# Fitting a nanobody to a tetratricopeptide repeat protein

The surface this nanobody covers is mostly helical, with aromatic and aliphatic side chains set among polar and charged ones. It belongs to our target, a tetratricopeptide repeat-containing protein from an unclassified Pseudoxanthomonas.

Target sequence: MSQPRFPSDSLHHWQALTRAANAVFAQGKLDDAITIYRQAVDAAEPLLASDSPPDPAIAAYTVSRLNLAEALDRAGDAERAANELVGIHLRLLKMALDPGLPQDWRDAALCHSQRSHLELQHFLRTHEHPGIARLLQASHPPVTTLN

Starting nanobody: QVQLVESGGGLVQAGGSLRLSCAASGRTRKLKSEGWFRQAPGKEREIVGAISLFLGDEYYADSVRGRVTISRDYAQNTVYLQMNSLKPEDTAVYYCAALNSFIFSRLLRLEEYKYWGQGTQVTVSS

Modelled complex:
């Protein structure tokens, strides 16, 4: 019997904020969605310092910032959307290379950084952003993210 | 490779209830979200609702909000769609689908779902 999650009060708080933001996003109330997604990002940050399994914590953090970026982009704020996407990628690479973190956290961060890399590429399909283009060229190893 | 198999469809009177099941098998670890869609004759396939398999977030389309619930049985790797207060307008083929993403805007988009069941017919008589 496998349980994919380790529930906690912080995770429940994050889930409630995310559900609320999703509801207003689906209604097209983008300013409200941005406000609540930003709160979800803040709620996800302490999960990265928890003793729980790394994948759900990193996933919650990553999804929060990805959802915020999507809402910002749809609201026409492509610059702040790009900042969120870059922030995710750099944070995950920093975690993957942090010798102070346990190996399972470093491995999970590296795995999730492949997703953030793809999201940066996706952003460039509809936006021109020289900074992201340079970031992808600098951080694009042939097999694994070794930089 | 992932297989999704729906069951539980059938004929029901208006005001009645049905519970649809979507059993997933194969390499399901990569699945992050599952959704339910429906397609009435002559209409485009539309979302009914979706759930994040890992993070527990739920979404329901306005046309069914308050009448449907998505739930998950992790032991059986099965997602359920409970439908109550059914109307003739709910008559459609219902599909379960899955995708490898938690991003909410993508859960709403049919083209993001990579794995699909074959569908189950729900018919609501007046």
């Amino acid at each position: 019997m496998s349980q994919p999650r380790f529930p906690s009060d912080s995770l429940h708080h994050w889930q409630a904020l995310t559900r609320a933001a999703n509801a207003v996003f689906a209604q097209g109330k983008l300013d409200d969605a941005i406000t609540i997604y930003r709160q979800a990002v803040d709620a996800a940050e302490p999960l990265l310092a928890s003793d729980s399994p790394p994948d759900p914590a990193i996933a919650a953090y990553t999804v929060s910032r990805l959802n915020l970026a999507e809402a910002l982009d749809r609201a026409g704020d492509a610059e702040r959307a790009a900042n969120e996407l870059v922030g995710i990628h750099l944070r995950l690479l920093k975690m993957a290379l942090d010798p102070g973190l346990p190996q399972d956290w470093r491995d999970a961060a590296l795995c999730h950084s492949q997703r953030s890399h793809l999201e940066l590429q996706h952003f460039l399909r509809t936006h021109e952003h020289p900074g992201i283009a340079r970031l992808l060229q600098a951080s694009h190893p042939p097999v694994t993210t070794l930089n | 490779q992932v297989q999704l198999v729906e069951s539980g469809g059938g004929l029901v009177q208006a005001g009645g209830s049905l519970r649809l099941s979507c059993a997933a098998s194969g390499r399901t670890r990569k699945l992050k979200s599952e959704g339910w869609f429906r397609q009435a004759p002559g209409k485009e396939r539309e979302i009914v609702g979706a759930i994040s398999l890992f993070l527990g977030d739920e979404y329901y389309a306005d046309s069914v909000r308050g009448r449907v619930t998505i739930s998950r049985d992790y032991a059986q790797n099965t997602v359920y769609l409970q439908m109550n207060s059914l109307k003739p307008e709910d008559t459609a083929v219902y599909y379960c689908a899955a995708l490898n993403s938690f991003i909410f805007s993508r859960l709403l988009r049919l083209e993001e779902y990579k794995y699909w069941g074959q569908g189950t017919q729900v018919t609501v008589s007046s």

Numbering runs sequentially along each chain, without an antibody scheme. At the start, the binder's CDR2 loop lies against target residues including Trp14, Thr18 and Pro56, while CDR3 reaches from Phe25 across Leu66 to Glu119.

Every structure and binding outcome here is computed, and none is measured. Each candidate is compared with its parent, the best design up to that point.

## CDR2 near Pro56, CDR3 near Phe25

Is the F54L candidate better than its parent, worse, or a tie?

Prediction: better. In CDR2, Phe54 rests against the target's Pro4, Asp55, Pro56 and Ala59, and the smaller leucine keeps only Asp55 and Pro56. Meanwhile, the binder's Ile103 picks up target Glu119, and its Leu108 picks up Phe25. Shedding the ring may let CDR3 settle more closely. F54L is carried forward.

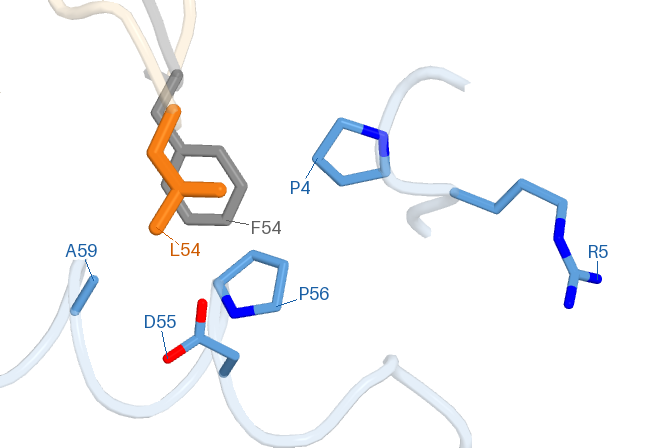
F54L near target Pro4, Asp55, Pro56 and Ala59, with the old side chain gray, the new one orange and target residues blue. Only one of the repeated predictions is pictured each time, with dashes for its possible hydrogen bonds; only those that persist from model to model count as bonds in the text.

Might the F104Y candidate be expected to bind more poorly?

Prediction: yes, far more poorly. In CDR3, Phe104 sits against the target's Asn22, Phe25 and Ala26, with a backbone hydrogen bond to Asn67. Tyrosine adds just a hydroxyl, yet the candidate has no reliable modelled pose. The site may lack room for that oxygen, or a partner for it. Phe104 stays.

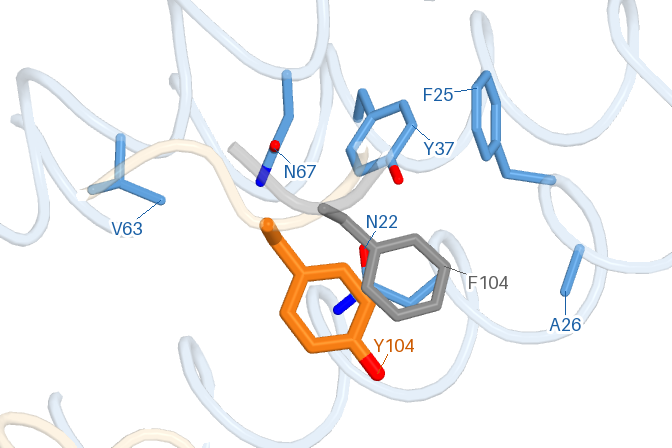
F104Y with target Asn22, Phe25, Ala26, Tyr37, Val63 and Asn67.

Is S105A worth synthesizing if the goal is tighter binding?

Prediction: yes, it probably binds better. Ser105 in CDR3 touches target Phe25 and hydrogen-bonds to Glu70. Alanine keeps Phe25, a natural neighbour for a methyl group, and its backbone bonds to Arg74.

The pose also shifts. The binder's Arg106 gains a salt bridge to target Glu70, and its Asp57 gains one to Arg19, while CDR2 loses contacts with Pro56 and Gln15. Removing the hydroxyl may free Glu70 for a charged partner. S105A joins the parent.

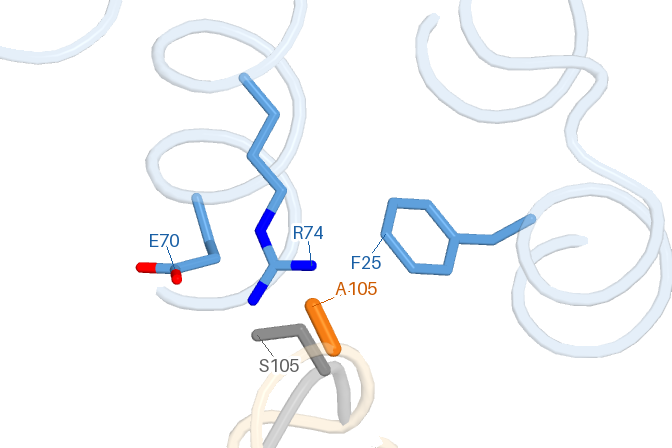
S105A beside target Phe25, Glu70 and Arg74.

## Around the target's Arg19 and Arg74

What happens to binding if we introduce G56E?

Prediction: it decreases. Gly56 in CDR2 only grazes target Arg19. Glutamate might seem a good match for that arginine, but it finds no stable contact, and binder Asp57 loses its salt bridge to Arg19. Adjacent acids may interfere with each other in this loop. The parent is unchanged.

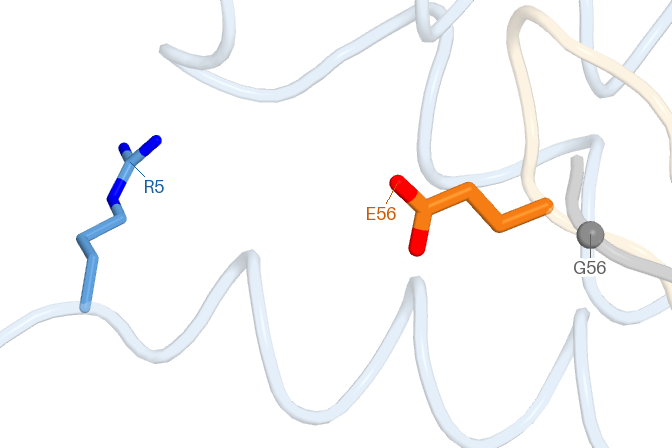
G56E shown with target Arg5.

Would swapping the parent for a candidate with L54G, D57G and R109E improve our hit?

Prediction: yes, an improvement. In CDR3, Arg109 presses against another positive charge, the target's Arg74, and glutamate turns that pairing into a salt bridge. In CDR2, position 54 gives up a faint touch on target Ala59, and position 57 trades its Arg19 salt bridge for a brush with Asn22. Binder Leu55 gains Ala60, while Phe104 loses Ala26.

The charge reversal is an appealing explanation, but the edits arrive together and none can claim the credit alone. All three are kept.

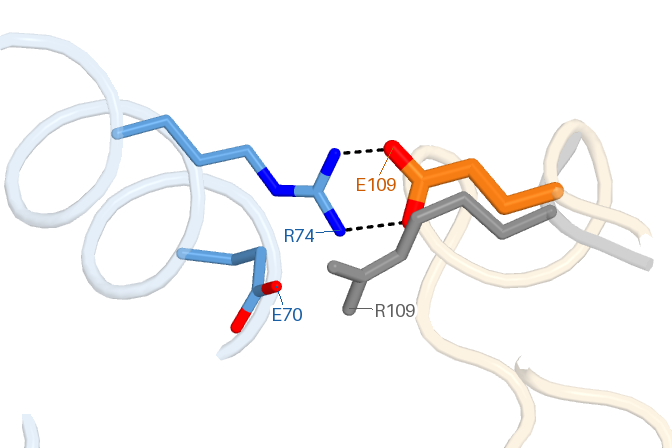
R109E near target Glu70 and Arg74.

How does E112S rate: better, worse or tie?

Prediction: a tie. Glu112 in CDR3 has only fleeting contact with target Arg74, and serine has no lasting contact at all. A charge this peripheral seems to contribute little. The parent keeps Glu112.

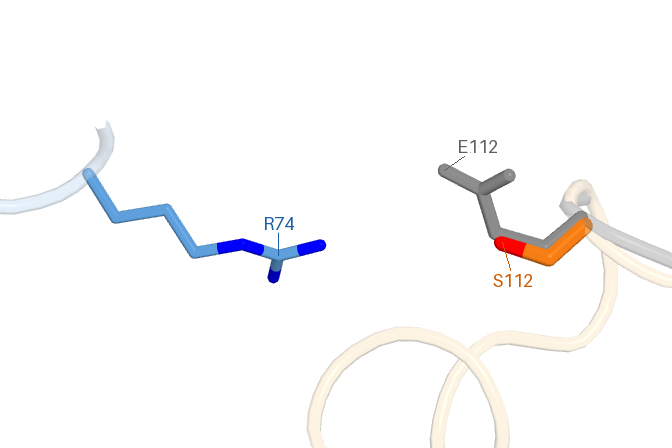
E112S with target Arg74.

## The middle of the helical face

Should we expect poorer binding from I103P, F104R and A105V together?

Prediction: yes, much poorer. In the parent, Ile103 lies on target Leu66 and Glu70, Phe104 on Asn22 and Phe25, and Ala105 on Phe25 and Arg74. With all three replaced, no dependable pose emerges. Proline constrains the backbone, arginine puts charge where a ring was, and valine adds branching, so any of them could be responsible. None is kept.

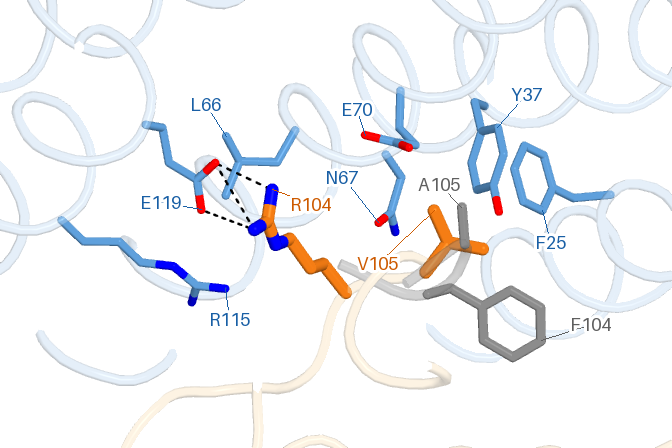
F104R and A105V among target Phe25, Tyr37, Leu66, Asn67, Glu70, Arg115 and Glu119.

Does G56Q merit synthesis as a tighter binder?

Prediction: probably not, as binding looks unchanged. Gly56 now just skims target Asn22 and Val63. Glutamine rests on Thr18 and Val63, hydrogen-bonds to Asn22 and Asn67, and makes a backbone bond to Arg19. Binder Leu55 loses Ala60 but bonds to Gln15, and Phe104 regains Ala26.

These additions do not explain a tie, though the cost of taking polar groups out of water may offset them. The parent stands.

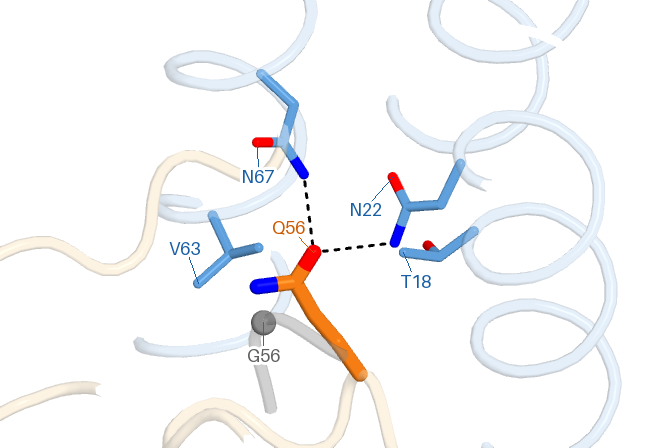
G56Q with target Thr18, Asn22, Val63 and Asn67.

Suppose we introduce A105L: what does binding do?

Prediction: it drops sharply. Leucine retains alanine's contacts with target Phe25 and Arg74 and adds Tyr37, Asn67, Glu70 and Ala71. The contacts alone do not account for the drop. One reading is that leucine crowds a space suited to a methyl group, so touching more residues does not mean fitting them. Ala105 stays.

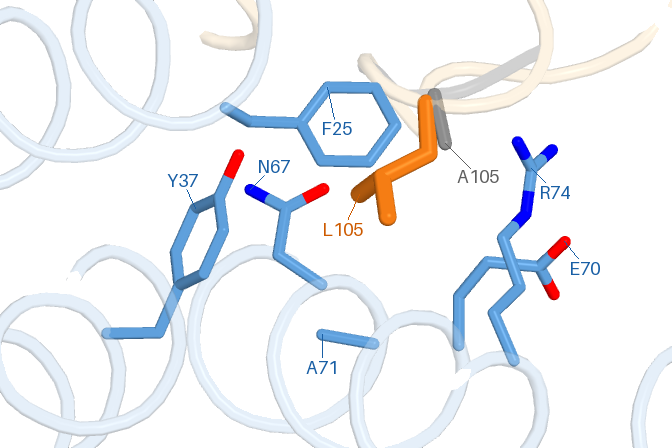
A105L among target Phe25, Tyr37, Asn67, Glu70, Ala71 and Arg74.

## The Trp14 and Phe25 patches

Would trading the parent for L55V plus F104L be a step forward?

Prediction: no, a major setback. Binder Leu55 covers the target's Trp14, Pro56 and Ala60, while Phe104 holds Asn22 and Phe25 and bonds through its backbone to Asn67. Both replacements are smaller and still hydrophobic, yet the candidate has no convincing pose. This pair alone cannot tell us which edit matters, and both are dropped.

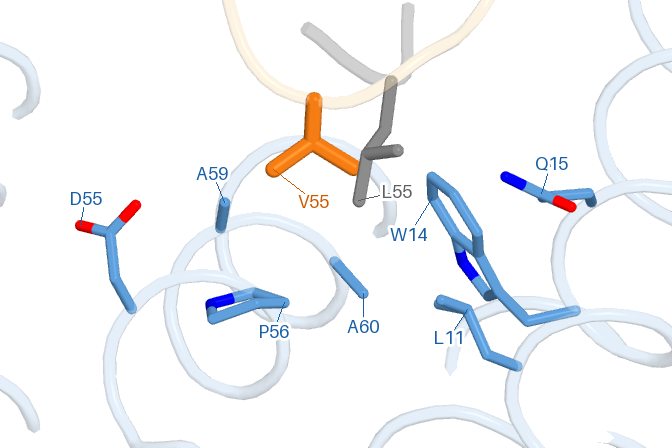
L55V near target Leu11, Trp14, Gln15, Asp55, Pro56, Ala59 and Ala60.

Which tag fits F104L on its own: better, worse or tie?

Prediction: far worse. Replacing the ring that lies on target Asn22 and Phe25 is enough to leave the pose uncertain, so the previous result says little about L55V. Since tyrosine also fares badly here, the site seems to need phenylalanine's flat shape and nonpolar tip. The parent is retained.

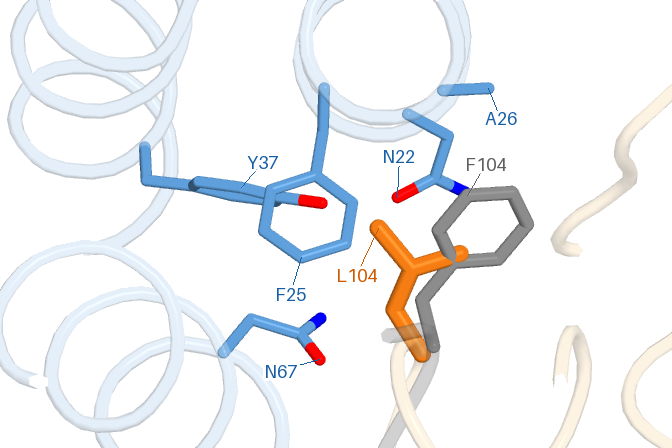
F104L with target Asn22, Phe25, Ala26, Tyr37 and Asn67.

Is a candidate combining L55A and G56E likely to bind more poorly?

Prediction: no, it should bind better. Shortening Leu55 to alanine exchanges target Trp14, Pro56 and Ala60 for Val63. Where Gly56 makes only light contact, glutamate lies along Trp14, Gln15, Thr18 and Arg19. It hydrogen-bonds to Gln15, forms a salt bridge with Arg19 and bonds through its backbone to Asn22. Binder Phe104 also regains Ala26.

G56E alone is predicted to hurt in the earlier parent, so context matters. Ala55 may open room beside Trp14, and the absence of binder Asp57 may leave Arg19 available. No candidate separates these possibilities. Both edits are carried forward.

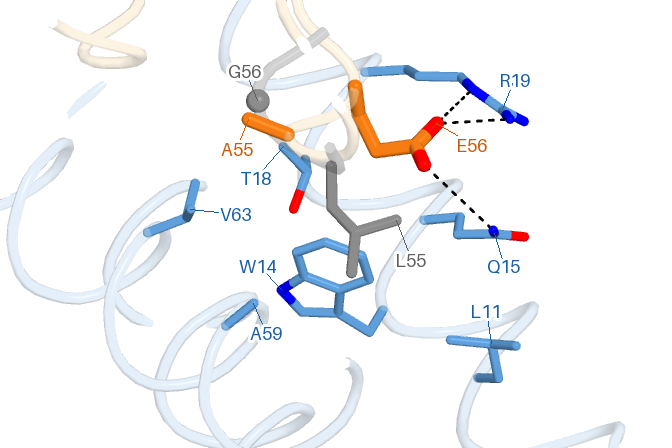
L55A and G56E near target Leu11, Trp14, Gln15, Thr18, Arg19, Ala59 and Val63.

Is A105Y worth making in pursuit of tighter binding?

Prediction: no, it probably binds far worse. Ala105 nestles against target Phe25 and Arg74, and with tyrosine there the model finds no trustworthy pose. A ring could in principle pair with either residue, but, as with leucine, the space appears too small. Alanine remains.

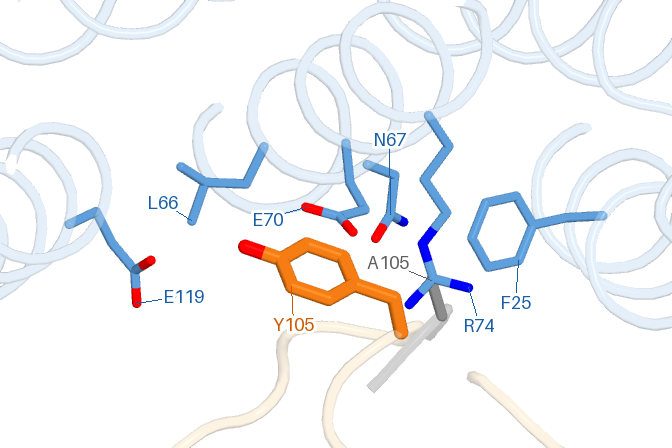
A105Y with target Phe25, Leu66, Asn67, Glu70, Arg74 and Glu119.

## From Arg19 across to Arg115 and Glu119

If we introduce R27Y and F102E, where does binding go?

Prediction: it stays about level. Position 27 in CDR1 has no persistent target contact with either side chain. In CDR3, Phe102 lies on target Val63, Leu66 and Arg115, whereas glutamate only brushes Val63 and Asn67. The contacts do not explain why that loss costs so little, but this ring appears less essential than Phe104. Neither edit is adopted.

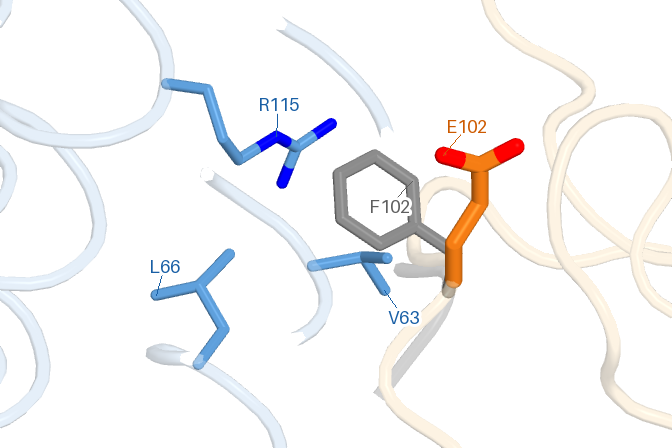
F102E near target Val63, Leu66 and Arg115.

Would a candidate with E56T, F104V and R106S improve on the parent?

Prediction: no, it is a large step back. The edits remove Glu56's salt bridge to target Arg19, Phe104's ring against Phe25, and Arg106, which forms salt bridges with Glu70 and Glu119 and a hydrogen bond with His122. No credible pose results. Losing Phe104 could be enough, judging by the other replacements there, but the blame cannot be divided. The parent is kept.

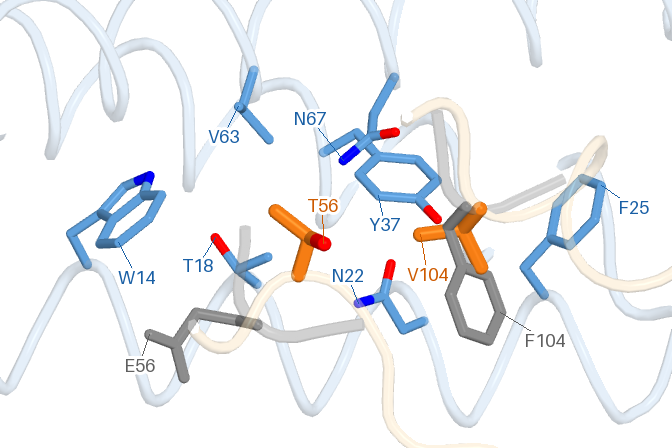
E56T and F104V, laid onto the parent's pose, with target Trp14, Thr18, Asn22, Phe25, Tyr37, Val63 and Asn67.

## The interface as a whole

The best design is the candidate that adds L55A and G56E. Relative to the start, it carries F54G, L55A, G56E, D57G, S105A and R109E. It is predicted to bind far better, with a confidently modelled interface.

Final nanobody: QVQLVESGGGLVQAGGSLRLSCAASGRTRKLKSEGWFRQAPGKEREIVGAISLGAEGEYYADSVRGRVTISRDYAQNTVYLQMNSLKPEDTAVYYCAALNSFIFARLLELEEYKYWGQGTQVTVSS

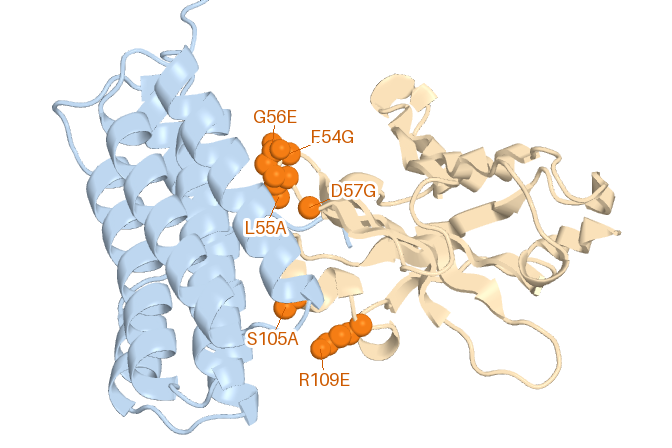
The whole final complex, with the target pale blue, the binder pale orange and side chains that differ from the start as orange spheres.

The predictions favor a binder centred on the target's Phe25 patch, with phenylalanine at position 104 and a small alanine at 105. Binder Ile103 covers target Leu66, Leu108 and Tyr59 add packing around Ala26, and Asn100 hydrogen-bonds to Arg115, though none of these is tested alone.

Around that core, the favored design matches charges: binder Arg106 faces target Glu70 and Glu119, Glu109 faces Arg74, and Glu56 faces Arg19. That last glutamate is favored in a CDR2 with small residues at 54, 55 and 57. Positions 27, 102 and 112 look more forgiving.

The predictions argue against replacing Phe104, even with tyrosine or leucine, against bulk at 105, and against putting Glu56 into a loop that still carries Leu55 and Asp57.